# Reading the interface between a nanobody and YafQ

Target sequence: MLELELATQFKRDLKKIVKQGKDRKLIDSIVGQLQREEPLHPKHQDHNLSGNWHGYRECHITPDWLLIYKVIKDECMQLLRLSRTGSHSDLFK

Starting nanobody: EVQLLESGGGEVQPGGSLRLSCAASGFTFSYEIMSWYRQAPGKQREWVSEIRSGGYKDYAESVKGRFTISRDNAKNTLYLQMSSLRAEDTAVYYCAKFRQQRNGDNTIHWGQGTLVTVKP

Predicted complex (target, then binder):
């Protein structure tokens, strides 16, 4: 089971999403699945990012609610890094 | 072969400054996300900062406002400018490069580390 590593910006993003009235249980469920290394349902459109985000993955909590994350597997650490969350326009200005 | 060599560590007084460098070779440095991690005695290695290929920077809350990550792609060098140093910043600092596998997971190439000691 992967340990969580939360980027500082992710924590701020999450506060904003909750303040907007989004259901935190939805992202908590997806994060749990990722920590257990379970495949996400195809509706979440989990995929690798490229360019400036190369090495990161993206999935859709809901159609316009994105999670950007990275899985790190090394001898010293097994991590799920949560980098950003929010709308497409907020994350990809 | 990927090689990462950190330098610039040393002893400083509280409130002091140091600049760490990481000389990189064996890969196309400008394409890579680069990170700093640190390991205090008796503790697990922890993330400090990350810089993406496009220059976006992120920091652990404990160092934000005090540390600045940067890169010089022409010199294949990663930097960490540390200021307002505190005793809790005492650690071996590691340069890290991620390599994404086909399944989307990342492995890490670590440097040898450079020791930073902030006197109590």
């Amino acid at each position: 089971m992967l340990e969580l590593e939360l980027a500082t910006q992710f924590k701020r993003d999450l506060k904003k999403i909750v303040k907007q009235g989004k259901d935190r249980k939805l992202i908590d469920s997806i994060v749990g699945q990722l920590q257990r290394e379970e495949p996400l349902h195809p509706k979440h459109q989990d995929h690798n990012l490229s360019g400036n985000w190369h090495g990161y993955r993206e999935c859709h909590i809901t159609p316009d609610w994105l999670l950007i994350y990275k899985v790190i597997k090394d001898e010293c650490m097994q991590l799920l890094r949560l980098s950003r969350t929010g709308s497409h326009s907020d994350l990809f200005k | 072969e990927v090689q990462l060599l950190e330098s610039g560590g040393g002893e400083v007084q509280p409130g002091g400054s140091l600049r760490l460098s990481c000389a990189a070779s064996g890969f196309t440095f400008s394409y890579e996300i680069m990170s700093w991690y640190r390991q205090a005695p008796g503790k697990q290695r922890e993330w400090v900062s990350e810089i993406r290929s496009g220059g976006y920077k992120d920091y652990a809350e404990s160092v934000k406002g005090r540390f600045t990550i940067s890169r010089d792609n022409a010199k294949n060098t990663l930097y960490l400018q540390m200021s307002s140093l505190r005793a809790e910043d005492t650690a071996v600092y590691y340069c890290a490069k991620f390599r994404q596998q086909r399944n989307g997971d990342n492995t890490i190439h670590w440097g040898q580390g450079t020791l930073v000691t902030v006197k109590p």

The target is YafQ, an mRNA interferase from Gammaproteobacteria. The site spans a loop carrying Asn52, Trp53 and Tyr56, a strand running from Lys70 to Asp74, and other target residues including Thr8, Met77 and Arg81. The binder meets it with its three complementarity-determining regions (CDRs) and part of its framework.

Every structure and outcome here is computed, and none is measured. Each variant carries an edit to the binder and is compared with the baseline, the best design so far. Residues are numbered sequentially along each chain, not by an antibody scheme.

## CDR3 and the CDR2 turn

Q: Binder Ile108, in CDR3, rests against target Ile72, Asp74 and Met77. What does I108P do?

A: Predicted affinity falls sharply, and no reliable binding arrangement emerges. Proline restricts the backbone, which may disturb CDR3 in this sequence.

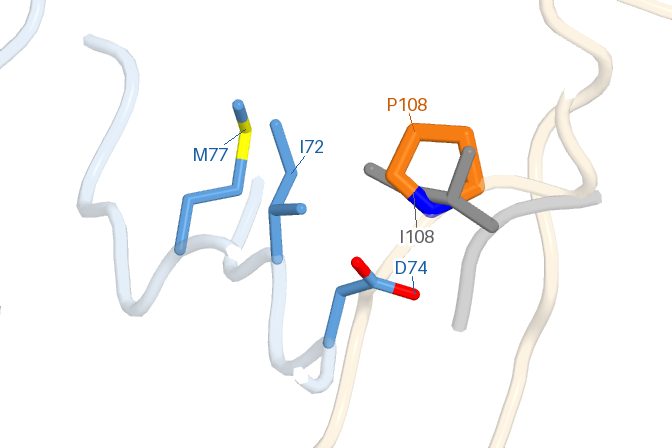
I108P overlaid on the baseline pose, with the old side chain in gray, the new one in orange, and target Ile72, Asp74 and Met77 in blue. The close-ups each come from a single predicted structure, whose polar contacts are dashed; the description keeps to bonds found in a majority of the models.

Q: Binder Gln100 lies against target Gly55. How does Q100I fare?

A: There is a large fall in predicted affinity, and the binder's placement becomes uncertain. Branched, nonpolar isoleucine may fit poorly beside a target backbone that offers hydrogen-bonding partners.

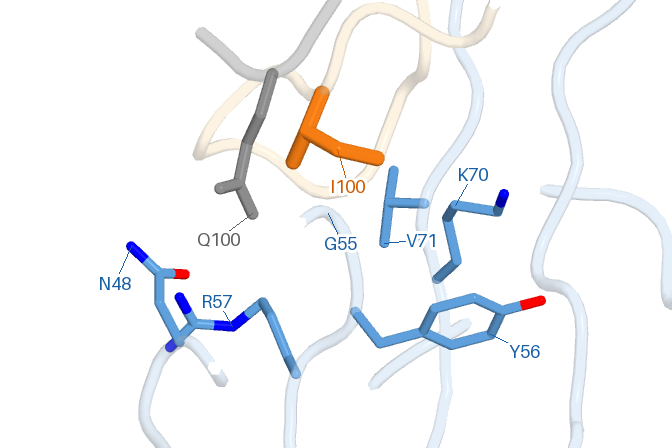
Q100I overlaid on the baseline pose, near target Asn48, Gly55 and Tyr56.

Q: The backbone of binder Gly54, in CDR2, hydrogen-bonds to target Asn52. What follows from G54Y?

A: Predicted affinity falls steeply, leaving no dependable model of the complex. The turn may need glycine's backbone freedom or lack room for a ring.

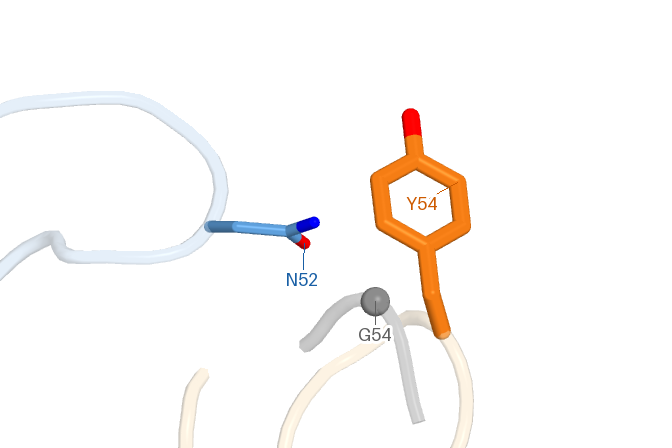
G54Y beside target Asn52.

Q: Binder Gly104, in CDR3, only grazes target Asn48, Gly55 and Arg57. What happens with G104P?

A: Predicted affinity falls far below the baseline, and the new contacts cannot be trusted. A glycine with little direct contact may still let a loop bend in ways that proline forbids.

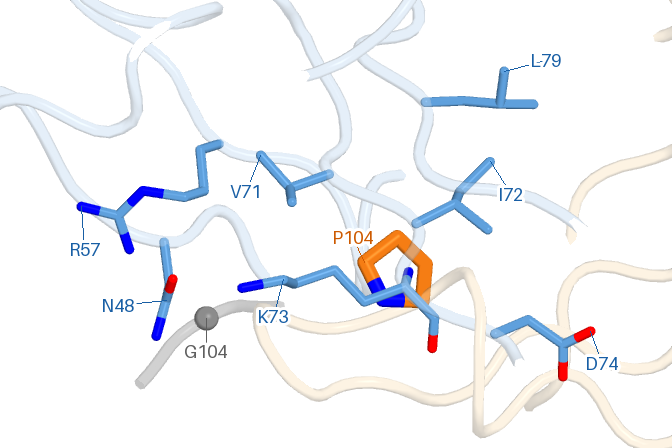
G104P overlaid on the baseline pose, near target Asn48, Arg57 and Val71 to Asp74.

Q: The ring of binder Phe98 sits on target Ile72. What is the effect of F98A?

A: It brings a steep fall in predicted affinity, with no convincing complex. Alanine's methyl group is probably too short to preserve the hydrophobic contact.

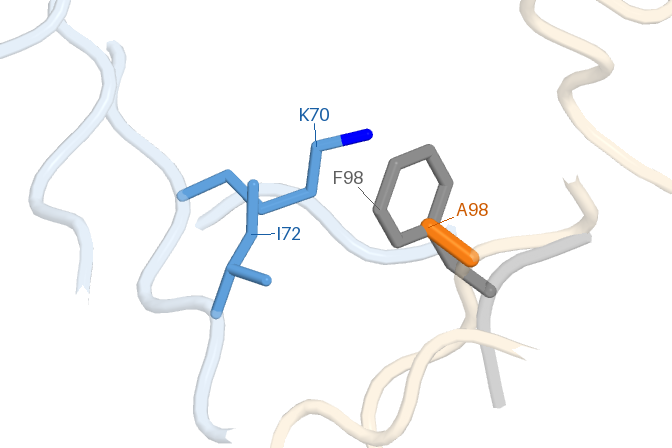
F98A overlaid on the baseline pose, with target Lys70 and Ile72.

Q: F98D replaces the same ring over target Ile72 with an acid. How does that compare with the baseline?

A: Predicted affinity again falls sharply, and the binder finds no clear placement. Although target Lys70 is nearby, any attraction to it apparently cannot offset putting a charge on a nonpolar surface.

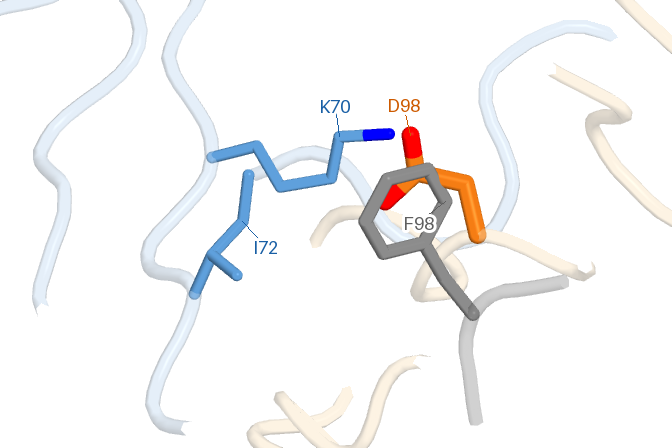
F98D overlaid on the baseline pose, with target Lys70 and Ile72.

## The target's aromatic loop and neighbouring strands

Q: Binder Arg52, in CDR2, leans on target Trp53. What does R52Y change?

A: Predicted affinity falls. Tyrosine still meets Trp53, but the hydrogen bond from binder Gly54 to target Asn52 disappears. The rigid ring may nudge the CDR2 turn out of position.

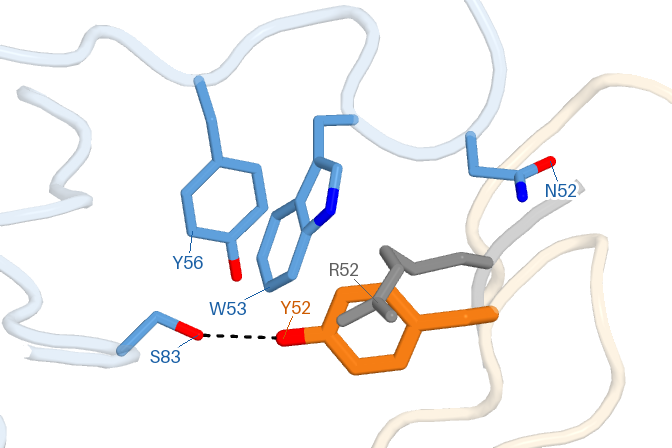
R52Y with target Asn52, Trp53 and Tyr56.

Q: What if I108H puts histidine where binder Ile108 touches target Ile72, Asp74 and Met77?

A: The fall in predicted affinity is large, and the interface is no longer well defined. A broader, more polar side chain may be a poor match for this partly hydrophobic patch.

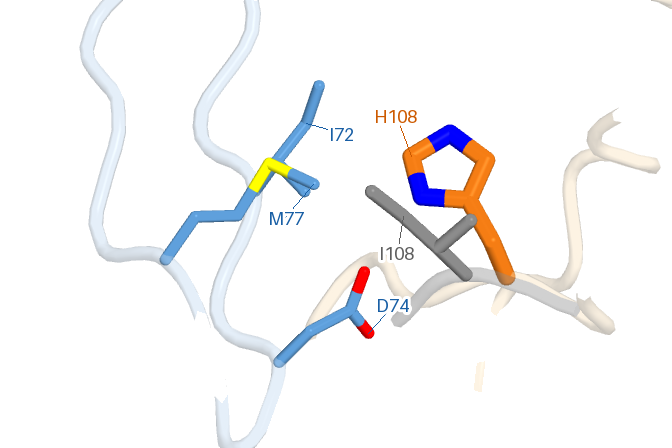
I108H with target Ile72, Asp74 and Met77.

Q: Binder Glu50 forms salt bridges with target Lys70 and Arg81, and both touches and hydrogen-bonds to target Tyr56. How does E50D fare?

A: Predicted affinity falls. Aspartate keeps the hydrogen bond and the Arg81 bridge but loses the Lys70 bridge and the packing against Tyr56, while binder Arg45 leaves target Met77. The charge is unchanged, so shorter reach is the likely cause.

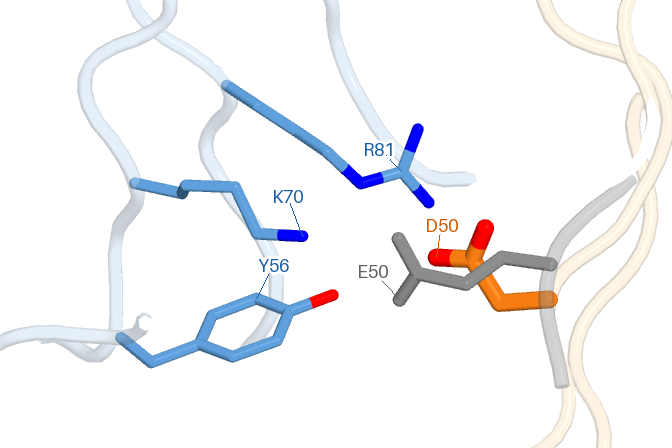
E50D with target Tyr56, Lys70 and Arg81.

Q: Binder Lys57, in CDR2, has no lasting contact with the target. What comes of K57T?

A: Predicted affinity rises, and this variant becomes the baseline. Threonine makes no lasting contact either, so the contacts do not explain the gain.

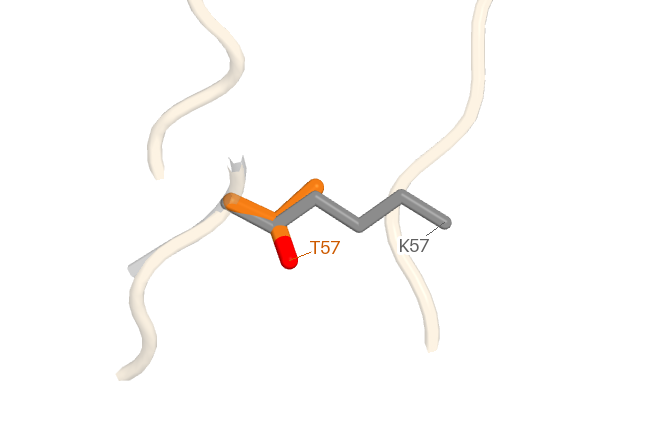
K57T, with no target residue close enough to be drawn.

## Around target Lys70 and Trp53

Q: In the baseline carrying K57T, binder Phe98 lies against target Lys70 and Ile72. What does F98R do?

A: Predicted affinity falls a long way, with no trustworthy arrangement of the pair. Arginine supplies bulk, but its positive charge probably sits badly beside both Lys70 and the nonpolar Ile72.

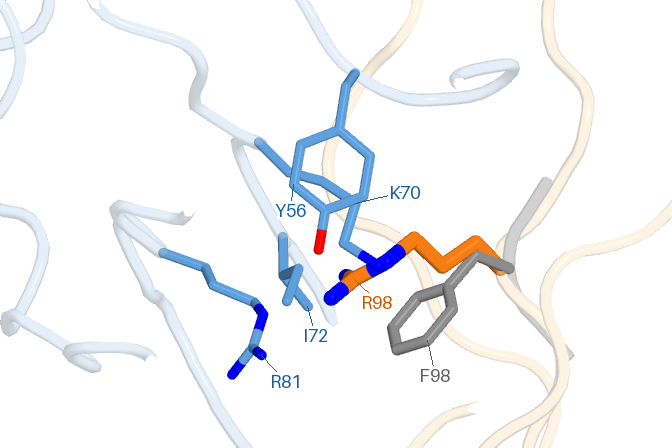
F98R overlaid on the baseline pose, with target Tyr56, Lys70, Ile72 and Arg81.

Q: Binder Asn106 touches target Lys70 and hydrogen-bonds to the backbone of target Gly55 and Val71, while its own backbone pairs with target Val71 and Lys73. What follows from N106D?

A: A sharp fall in predicted affinity follows, and the binding geometry is unresolved. Aspartate has nearly the same shape, but its side chain cannot donate hydrogen bonds, as the target's backbone carbonyls probably require.

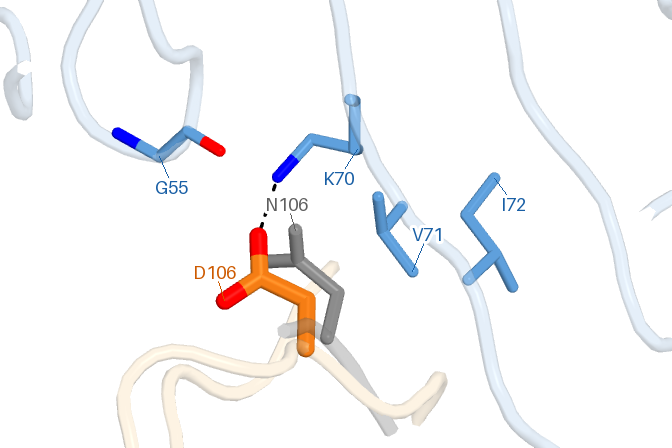
N106D with target Gly55, Lys70, Val71 and Ile72.

Q: Binder Arg52 now rests on target Asn52 and Trp53 and hydrogen-bonds to that asparagine's backbone. What is the effect of R52L?

A: Predicted affinity rises sharply, so R52L joins K57T in the baseline. Leucine stays against Trp53, and binder Asp58 gains contact with target Thr8 and a hydrogen bond to the backbone of target Gln9. A compact hydrophobic group may suit the tryptophan better than arginine or tyrosine does, letting CDR2 settle.

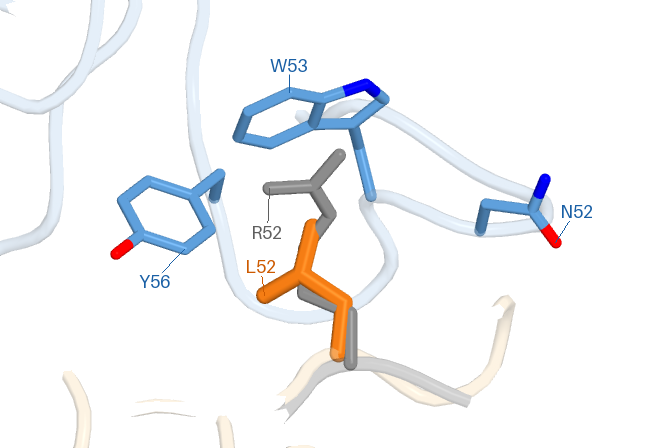
R52L with target Asn52, Trp53 and Tyr56.

Q: Binder Phe98 still covers target Lys70 and Ile72. How does F98S fare on this baseline?

A: Predicted affinity falls heavily, and the complex cannot be modelled with confidence. Small, polar serine presumably leaves the hydrophobic surface uncovered.

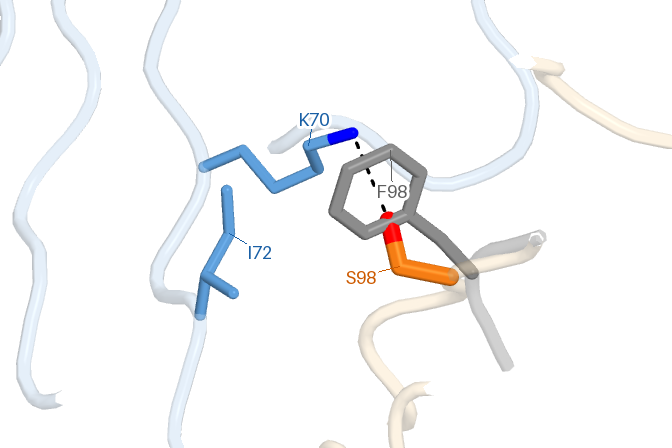
F98S with target Lys70 and Ile72.

## The base of CDR3 and the flanks of CDR2

Q: With K57T + R52L in place, binder Ile108 contacts target Ile72, Asp74 and Met77. What does I108P do here?

A: This time predicted affinity rises, and I108P is carried forward. Proline keeps Ile72 and Asp74 but gives up Met77, while binder Glu50 loses its packing against target Tyr56 and its salt bridge to target Lys70. These losses do not explain the gain. Since the same edit fares badly in the starting design, stiffening CDR3 may help only alongside the CDR2 changes.

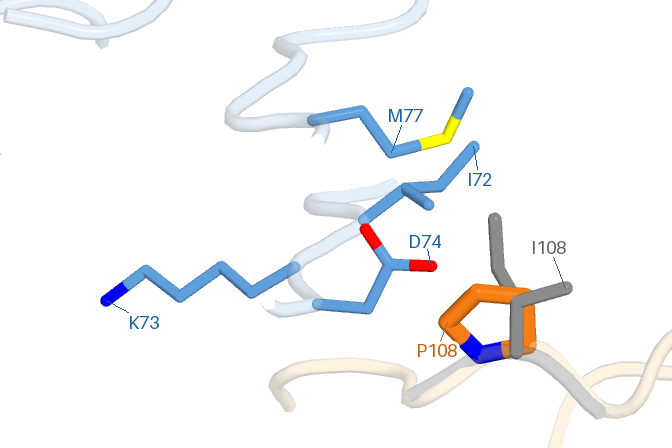
I108P with target Ile72, Lys73, Asp74 and Met77.

Q: Binder Pro108 sits against target Ile72 and Asp74. What happens with P108W?

A: Predicted affinity falls steeply, with no credible placement for the binder. Tryptophan may crowd the strand, a reading consistent with the histidine result.

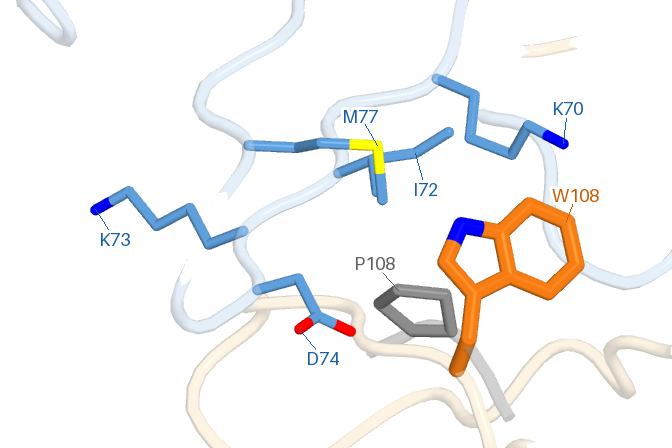
P108W with target Ile72, Asp74 and Met77.

Q: Binder Glu50 retains a hydrogen bond to target Tyr56 and a salt bridge to target Arg81. What does E50D do in this setting?

A: Here the fall in predicted affinity is large. Aspartate holds the salt bridge but loses the hydrogen bond that it keeps in the earlier E50D variant, which may account for the heavier cost.

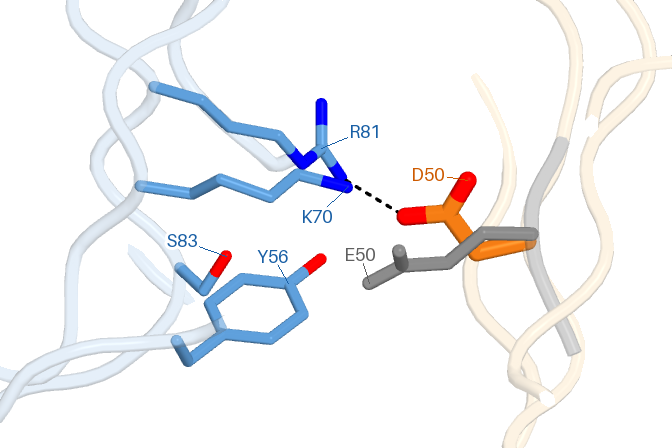
E50D with target Tyr56, Lys70, Arg81 and Ser83.

Q: The binder's own Tyr56 just brushes target Gln9, Trp53 and Arg84. What comes of Y56Q?

A: Predicted affinity holds about level, and the baseline keeps tyrosine. Glutamine lightly touches Trp53 and Arg84, and binder Glu50 regains its packing against target Tyr56. Neither side chain seems to contribute much from this peripheral position.

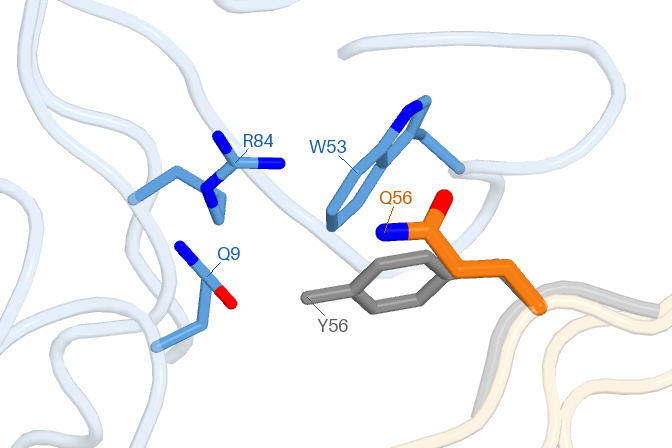
Y56Q with target Gln9, Trp53 and Arg84.

## The whole interface

The best design overall carries R52L + K57T + I108P. Its predicted affinity is far above that of the start, and its interface is modelled with confidence.

Final nanobody: EVQLLESGGGEVQPGGSLRLSCAASGFTFSYEIMSWYRQAPGKQREWVSEILSGGYTDYAESVKGRFTISRDNAKNTLYLQMSSLRAEDTAVYYCAKFRQQRNGDNTPHWGQGTLVTVKP

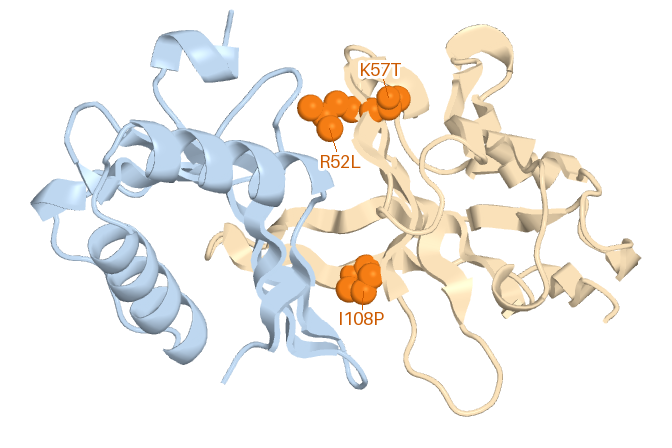
The final complex, with the target in pale blue, the binder in pale orange and the side chains changed by R52L + K57T + I108P as orange spheres.

## What YafQ wants from a binder

In CDR3, the predictions favor a large hydrophobic side chain, binder Phe98, over target Ile72, and a neutral amide, binder Asn106, against the target backbone. They also favor binder Gln100, which in the final design hydrogen-bonds to target Asn48 and the backbone of target Gly55. Binder position 108 suits a compact nonpolar residue, with proline preferred only in the design that already carries R52L + K57T.

In CDR2, they favor binder Leu52 against target Trp53, and the long acidic side chain of binder Glu50 reaching target Tyr56 and Arg81. Threonine outranks lysine at binder position 57, for no evident structural reason.

The predictions argue against small or charged residues at binder position 98, aromatic rings at 108, tyrosine at 52, isoleucine at 100, an acid at 106 and a shorter acid at 50. They also favor keeping binder Gly54 and Gly104, where bulk and rigidity, respectively, probably distort the loops that present the contacting side chains.